Fitting a nanobody to the Methylococcus protein MCA0107

The site on MCA0107, a UPF0250 protein from Methylococcus, poses a mixed chemical problem. Its strands and helices present hydrophobic side chains among backbone groups, glutamines and arginines. A binder has to cover the greasy surface without burying polar groups that have no partner.

Target sequence: MSLDALLEFPCEFPIKVFGPAEGDFAASVEAAVRLAAPELEELGVAVRASGGGRFVAVTVTFIASSQAQIEAIYQRIGTLPGVLMVL

Starting nanobody: QVQLVETGGGLVQAGGSLRLSCATSGFSVSSYPSGWYRQAPGKERELVASINRIGFPLYADSVKGRFTISRDNAKNTISLEMNSLKPDDTAVYYCNIFDIDKEEPDNWGQGTQVTVSS

Here is the predicted structure of the unmutated complex.
Amino acid sequence: MSLDALLEFPCEFPIKVFGPAEGDFAASVEAAVRLAAPELEELGVAVRASGGGRFVAVTVTFIASSQAQIEAIYQRIGTLPGVLMVL
Amino acid sequence: QVQLVETGGGLVQAGGSLRLSCATSGFSVSSYPSGWYRQAPGKERELVASINRIGFPLYADSVKGRFTISRDNAKNTISLEMNSLKPDDTAVYYCNIFDIDKEEPDNWGQGTQVTVSS
Repeated sequence: MSLDALLEFPCEFPIKVFGPAEGDFAASVEAAVRLAAPELEELGVAVRASGGGRFVAVTVTFIASSQAQIEAIYQRIGTLPGVLMVL
Repeated sequence: QVQLVETGGGLVQAGGSLRLSCATSGFSVSSYPSGWYRQAPGKERELVASINRIGFPLYADSVKGRFTISRDNAKNTISLEMNSLKPDDTAVYYCNIFDIDKEEPDNWGQGTQVTVSS
């Protein structure tokens, strides 16, 4: 599915990532976003326990400039060790 | 009752191909993010490929360019096409869905063994 057909850029875009509750996972997600999109000026990072309490949910929120930028961020996050699912 | 059954594994030579299939019942596969995971002996289960509700696929770096995940809503199946297989791909492969309300994977099935010989 093409995100360009669904979104008008620039737009605020959230990505939610579930993974292990260890303390470095959230930092790894933030680092992955920064590497995939070094042009981002602002990056919101929120961390909480998952609904079942066994994992953490990391939400990164940014101003997306293109579908290609979003896809690069998703794909970089997807390569992180311990990723359970990316929404 | 939600049920996921993996099939399609087997023994294959390096460089070969396999297609794994995940038959799902008790839910609509289009309603959940889903994925394929694998576990080699002595290692933790890792996400190999996933597809979210809008159909966007993601791949682990070790399989990118070689594996393709797909979802067939009419057949209620999730598939993993595996090409250019390497001995390091040897593992038990599991499919699962991500329960959005509980925010965790559903119950794991038995999986399907993939063995890649050199």

Structures and outcomes alike are computed rather than measured, so each change in binding reflects a model's judgment of the predicted interface. Numbering is sequential along each chain and follows no antibody scheme. Each trial makes a replacement in the parent sequence, meaning the best design so far.

Problem. We need a binder at least as good as the parent sequence. Does E103D clear that bar?

Solution. No, it is predicted to fall short. In CDR3, E103 lies against target F18 and G51, forms a salt bridge with target R48 and hydrogen-bonds to the G51 backbone. Aspartate keeps the salt bridge but trades the other contacts for target S50. Charge alone seems insufficient, and glutamate's extra methylene probably supplies useful reach.

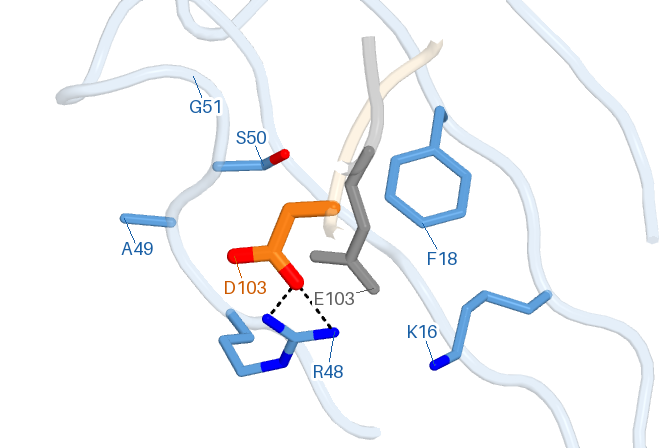
E103D, with the old side chain gray, the new one orange and target residues, including F18, R48, S50 and G51, blue. In every panel, a dashed line is a polar contact in that particular model; the discussion ignores those that don't recur across predictions.

Problem. What would you expect L58S to do to the strength of binding, if anything?

Solution. Probably strengthen it, the model says, so L58S enters the parent sequence. The CDR2 leucine rests against target Y74, Q75 and V86, whereas serine hydrogen-bonds to the Y74 backbone. Binder N52 also gains a hydrogen bond to target Y74, and binder F56 reaches target I70. A smaller residue may let the loop settle closer to the helix.

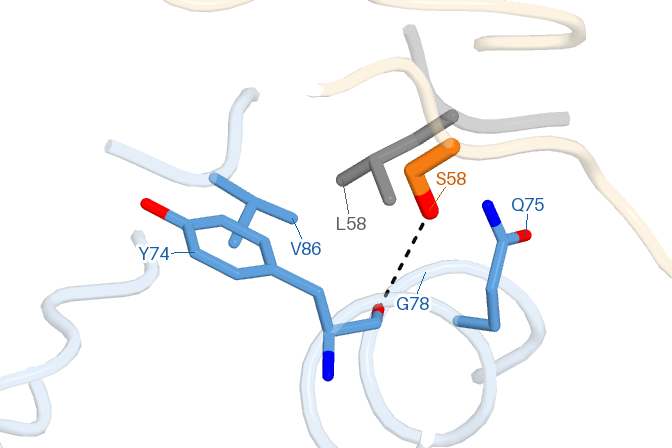
L58S beside target Y74, Q75, G78 and V86.

Problem. Say we engineer N52T into the binder. Gain, loss, or no real change in binding?

Solution. A predicted loss. In CDR2, asparagine's hydrogen bond to target Y74 gives way to threonine packing against target Y74 and L87. In this setting, the packing apparently does not repay the lost bond.

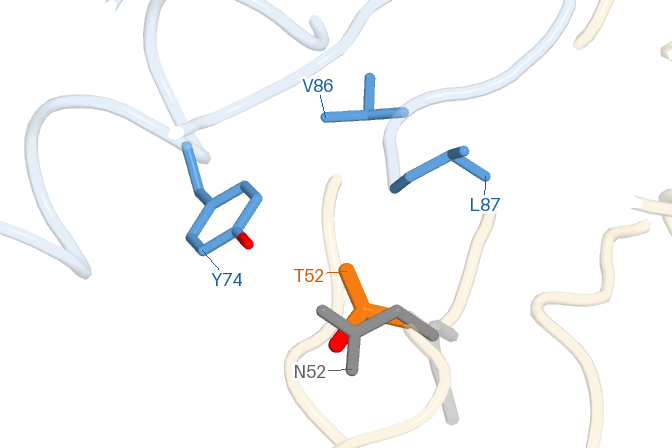
N52T beside target Y74, V86 and L87.

Problem. Does the S50R variant bind at least as well as the parent sequence?

Solution. No, it is predicted to fall far short. Binder S50, in CDR2, sits against target M85. Arginine hydrogen-bonds to the backbone of target G78, V83 and L84, but binder Y37 loses its bond to the L84 backbone, and binder D61 and F98 lose packing. A long, charged side chain probably crowds this spot at a cost its new bonds cannot cover.

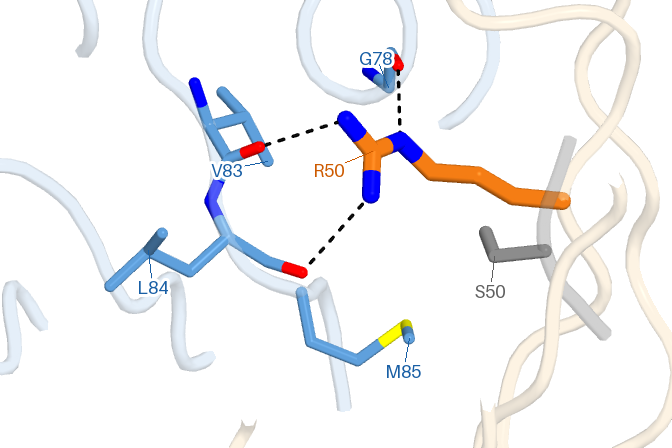
S50R beside target G78, V83, L84 and M85.

Problem. How would you expect F98I to affect binding, if at all?

Solution. It is expected to weaken it. In CDR3, F98 spans a hydrophobic patch made of target F18, L84, M85 and L87. Isoleucine reaches only L87, and the nanobody docks differently. Though also hydrophobic, a branched side chain seems unable to cover what the flat ring does.

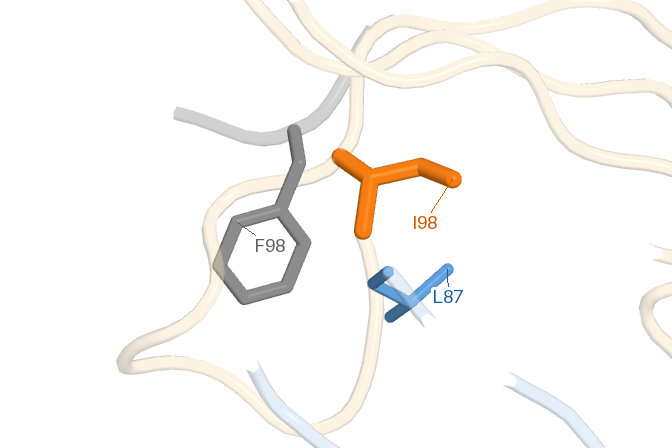
F98I near target L87, with the old binder laid onto the new pose.

Problem. Suppose we introduce G35P. Gain, loss, or no real change?

Solution. A large computed loss. This CDR1 glycine only grazes target M85. Proline packs against it, but binder S58 loses its hydrogen bond to target Y74, and binder F98 leaves target L87. Proline restricts the backbone and removes an amide hydrogen, which may distort the strand supporting the binding face.

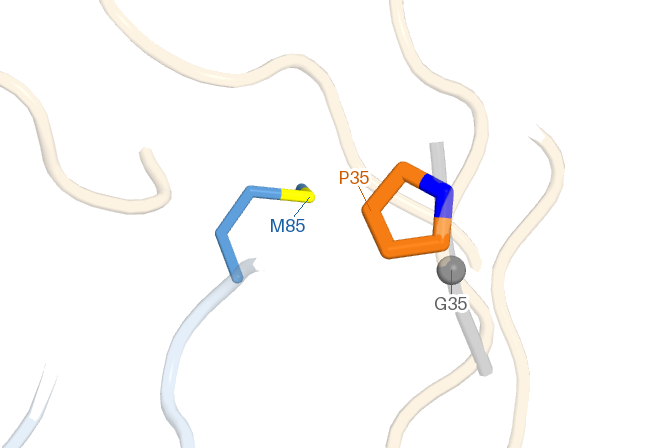
G35P beside target M85.

Problem. The parent sequence sets the bar. Does F56P clear it?

Solution. No, its predicted binding is far weaker. In CDR2, F56 nestles among target L3, Q67, I70, E71 and Y74, while proline merely brushes L3. Binder N52 and S58 also lose their hydrogen bonds to target Y74. The aromatic ring probably anchors the loop, though proline's backbone constraint may add to the damage.

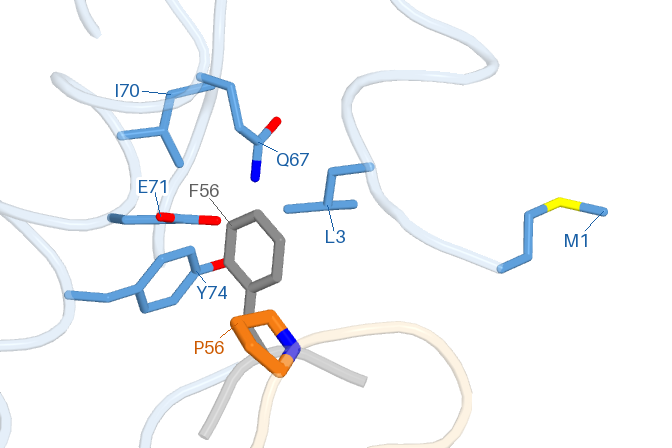
F56P beside target L3, Q67, I70, E71 and Y74.

Problem. What, if anything, should P57T do to binding strength?

Solution. It is predicted to strengthen it, and P57T joins L58S in the parent sequence. The CDR2 proline hardly meets target Q75, whereas threonine hydrogen-bonds to it through its own backbone. Binder N52 gains packing against target L87, although binder S58 loses its bond to target Y74. Removing proline frees the backbone and restores its amide hydrogen, which may matter more than the new side chain.

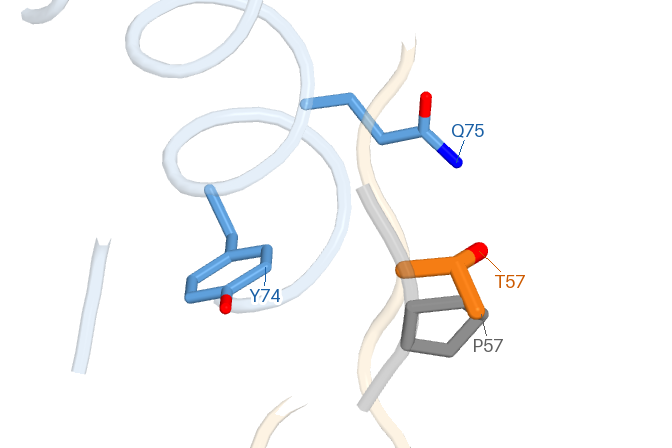
P57T beside target Y74 and Q75.

Problem. Say we build in I54L. Does binding gain, lose or stay much the same?

Solution. It gains in the model, and I54L is carried forward. The CDR2 isoleucine has only glancing contact with target L3. Leucine settles against target F13, and binder F56 picks up target L7. Since the two side chains are isomers, the benefit probably comes from shape, with leucine branching farther from the backbone.

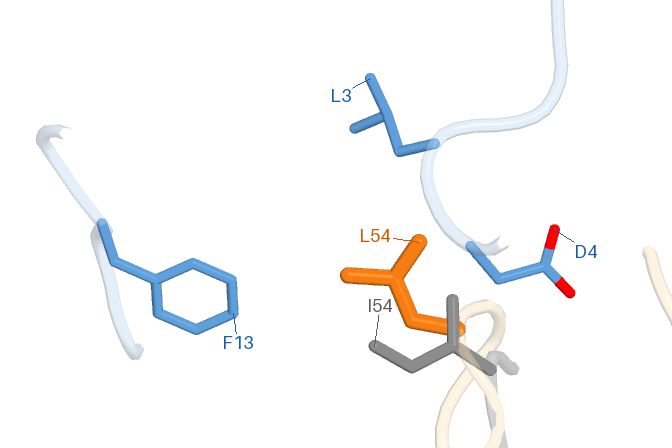
I54L beside target L3, D4 and F13.

Problem. We need to match or beat the parent sequence. Does F98Y manage it?

Solution. No, it is predicted to miss by a wide margin. Tyrosine keeps this CDR3 position's contacts with target F18 and L87 but loses target L84 and M85. Binder P33 and L47 also part from M85. The added hydroxyl may be hard to accommodate on so nonpolar a patch.

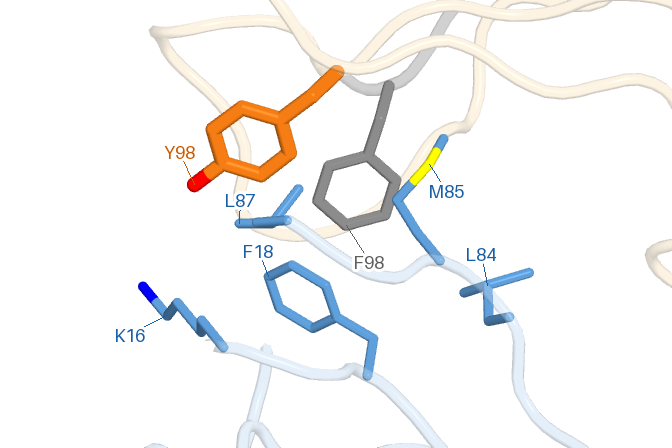
F98Y beside target K16, F18, L84, M85 and L87.

Problem. What would you expect N52T to do to binding in the current parent sequence?

Solution. Probably nothing, by the prediction, so N52 stays. Threonine again swaps the hydrogen bond to target Y74 for packing, and it keeps the contact with target L87 that asparagine now makes. The same replacement scored a loss before P57T/I54L, so its cost seems to depend on the surrounding loop, though the contacts do not show why.

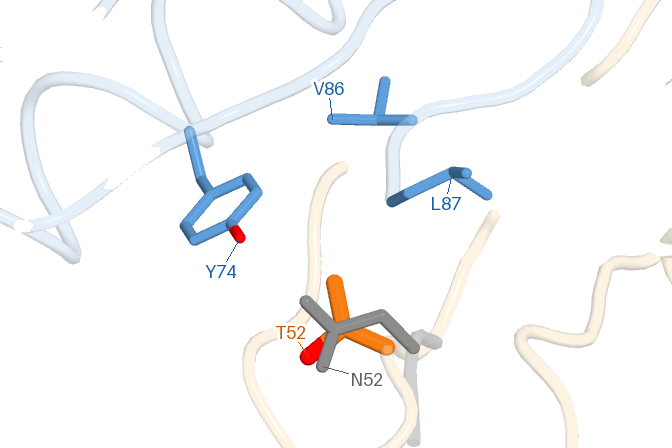
N52T with target Y74, V86 and L87.

Problem. Say we make S58M. Gain, loss, or no real change in binding?

Solution. A modelled loss. In CDR2, S58 now only skims target Y74, Q75, G78 and V86, while methionine presses against G78 and V86. Both leucine and methionine make more packing contact than serine yet fare worse, which suggests that small size is what helps here.

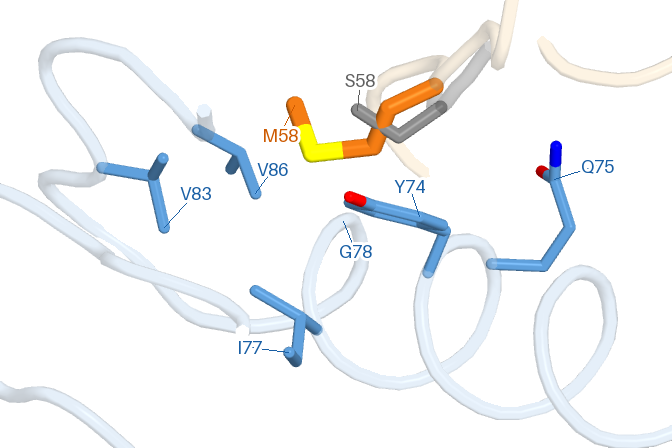
S58M beside target Y74, Q75, G78 and V86.

Problem. Is the P105L variant at least as good a binder as the parent sequence?

Solution. No, it is predicted to be far worse. Proline and leucine both lie against target L84, so that contact does not explain the result. Elsewhere, binder L47 and S50 lose target M85, and binder F56 loses target L7. Proline's rigidity may hold CDR3 in a shape that seats the whole interface.

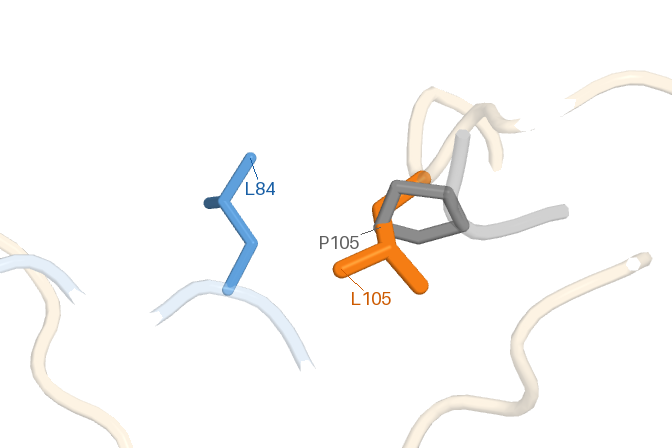
P105L beside target L84.

Problem. What effect on binding, if any, would you expect from E103S?

Solution. A large weakening is predicted. Serine gives up the CDR3 glutamate's salt bridge to target R48, its hydrogen bond to the target G51 backbone and its firm contact with target F18. New packing by binder I100 and E104 does not compensate. Taken with the aspartate trial, this suggests that both charge and length count.

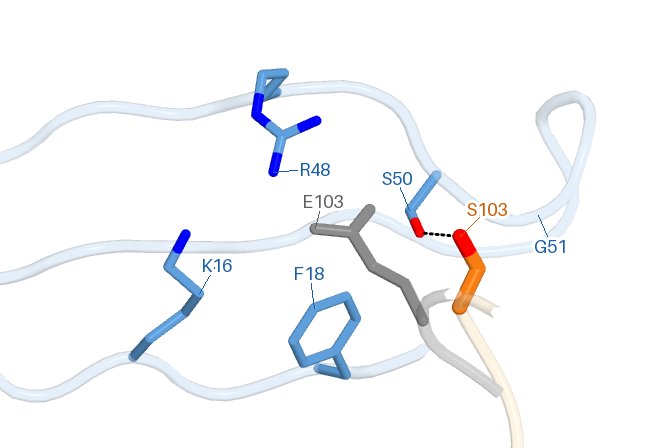
E103S beside target K16, F18, R48, S50 and G51.

Problem. Suppose the binder carries S31D. Gain, loss, or no real change?

Solution. No real change is predicted, and the parent sequence keeps serine. Neither residue at this CDR1 position makes lasting contact with the target, so the added charge probably just faces solvent.

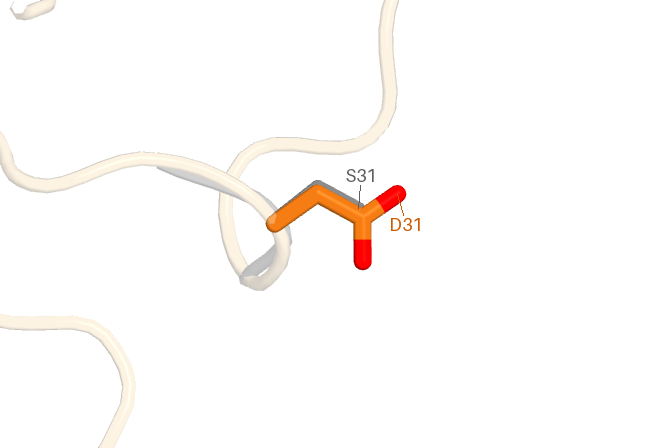
S31D, with no target residue close enough to be drawn.

Problem. Does N52H meet the standard set by the parent sequence?

Solution. No, its computed binding falls far below it. Histidine lies against target Y74 and L87 but lacks asparagine's hydrogen bond to Y74. The rest of CDR2 rearranges its contacts: binder S50 and S58 gain hydrogen bonds, while binder T57 loses its bond to target Q75 and binder F56 leaves target L7. The ring may be too bulky for this position.

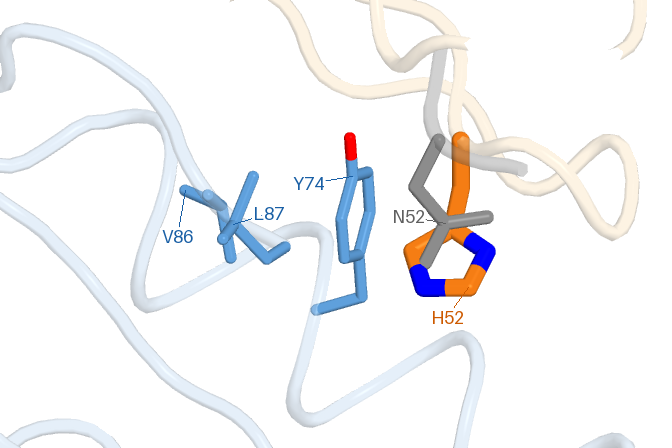
N52H beside target Y74, V86 and L87.

Problem. What would you expect F98G to do to the strength of binding?

Solution. Weaken it greatly, according to the model. Of the ring's contacts with target F18, L84, M85 and L87, glycine retains only a faint touch on L87. The nanobody shifts, and its framework residue Y37 comes to rest against L84 and M85, apparently a poor substitute for the CDR3 phenylalanine.

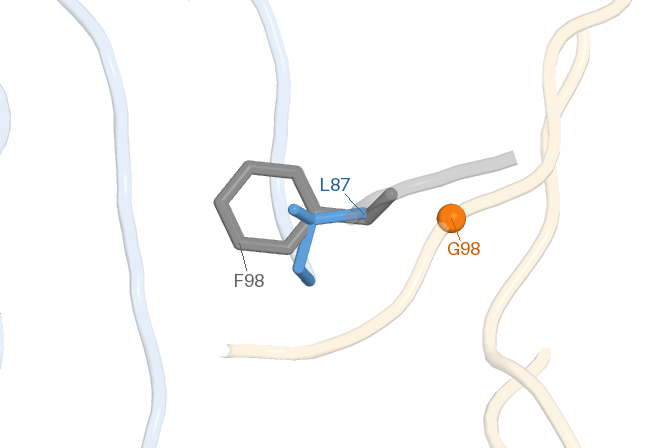
F98G near target L87, with the old binder laid onto the new pose.

Problem. Say we engineer in P105G. Gain, loss, or no real change in binding?

Solution. A large predicted loss. Glycine gives up proline's contact with target L84 and finds no steady partner, while binder L47 and S50 again lose target M85. With a larger and a smaller residue both faring badly, proline probably contributes CDR3 stiffness as well as packing.

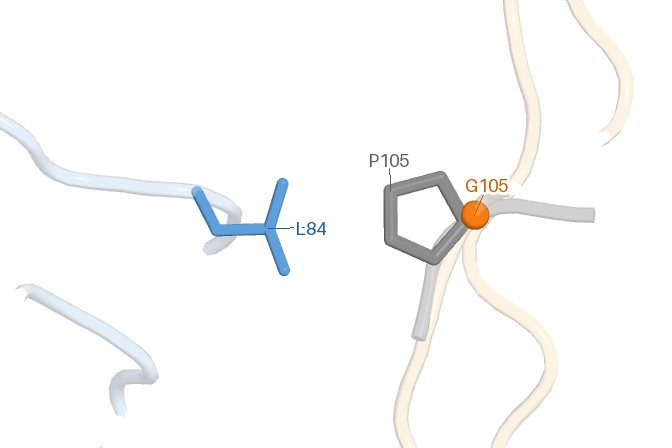
P105G beside target L84.

The best design overall is I54L/P57T/L58S. It is predicted to bind far better than the starting nanobody, and its interface is modelled with confidence.

Final sequence: QVQLVETGGGLVQAGGSLRLSCATSGFSVSSYPSGWYRQAPGKERELVASINRLGFTSYADSVKGRFTISRDNAKNTISLEMNSLKPDDTAVYYCNIFDIDKEEPDNWGQGTQVTVSS

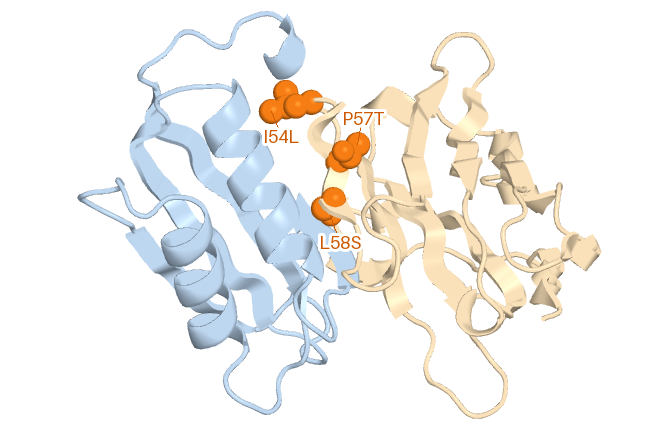
The final complex, with the target pale blue, the binder pale orange and the side chains of I54L/P57T/L58S as orange spheres.

For this target, the predictions favor two phenylalanine anchors on the binder. F56 lies among target L7, F13 and the helix from Q67 to Y74, while F98 covers target F18, L84, M85 and L87. Binder P33, L47, S50 and P105 add packing along target V83 to L87, and binder Y37 hydrogen-bonds to that stretch of backbone. At the polar edge, binder position 103 does best with a long acidic side chain facing target R48, and binder E104 pairs with target R54.

In CDR2, the predictions favor asparagine at 52 to bond with target Y74, although threonine can match it in one background. They also favor leucine at 54 to reach target F13, a backbone at 57 free to bond with target Q75, and a small residue at 58. They argue against bulk at binder positions 50, 52 and 58, proline at 35, 56 or 57, shortening E103, and replacing P105 or F98, where even one added hydroxyl carries a large predicted cost.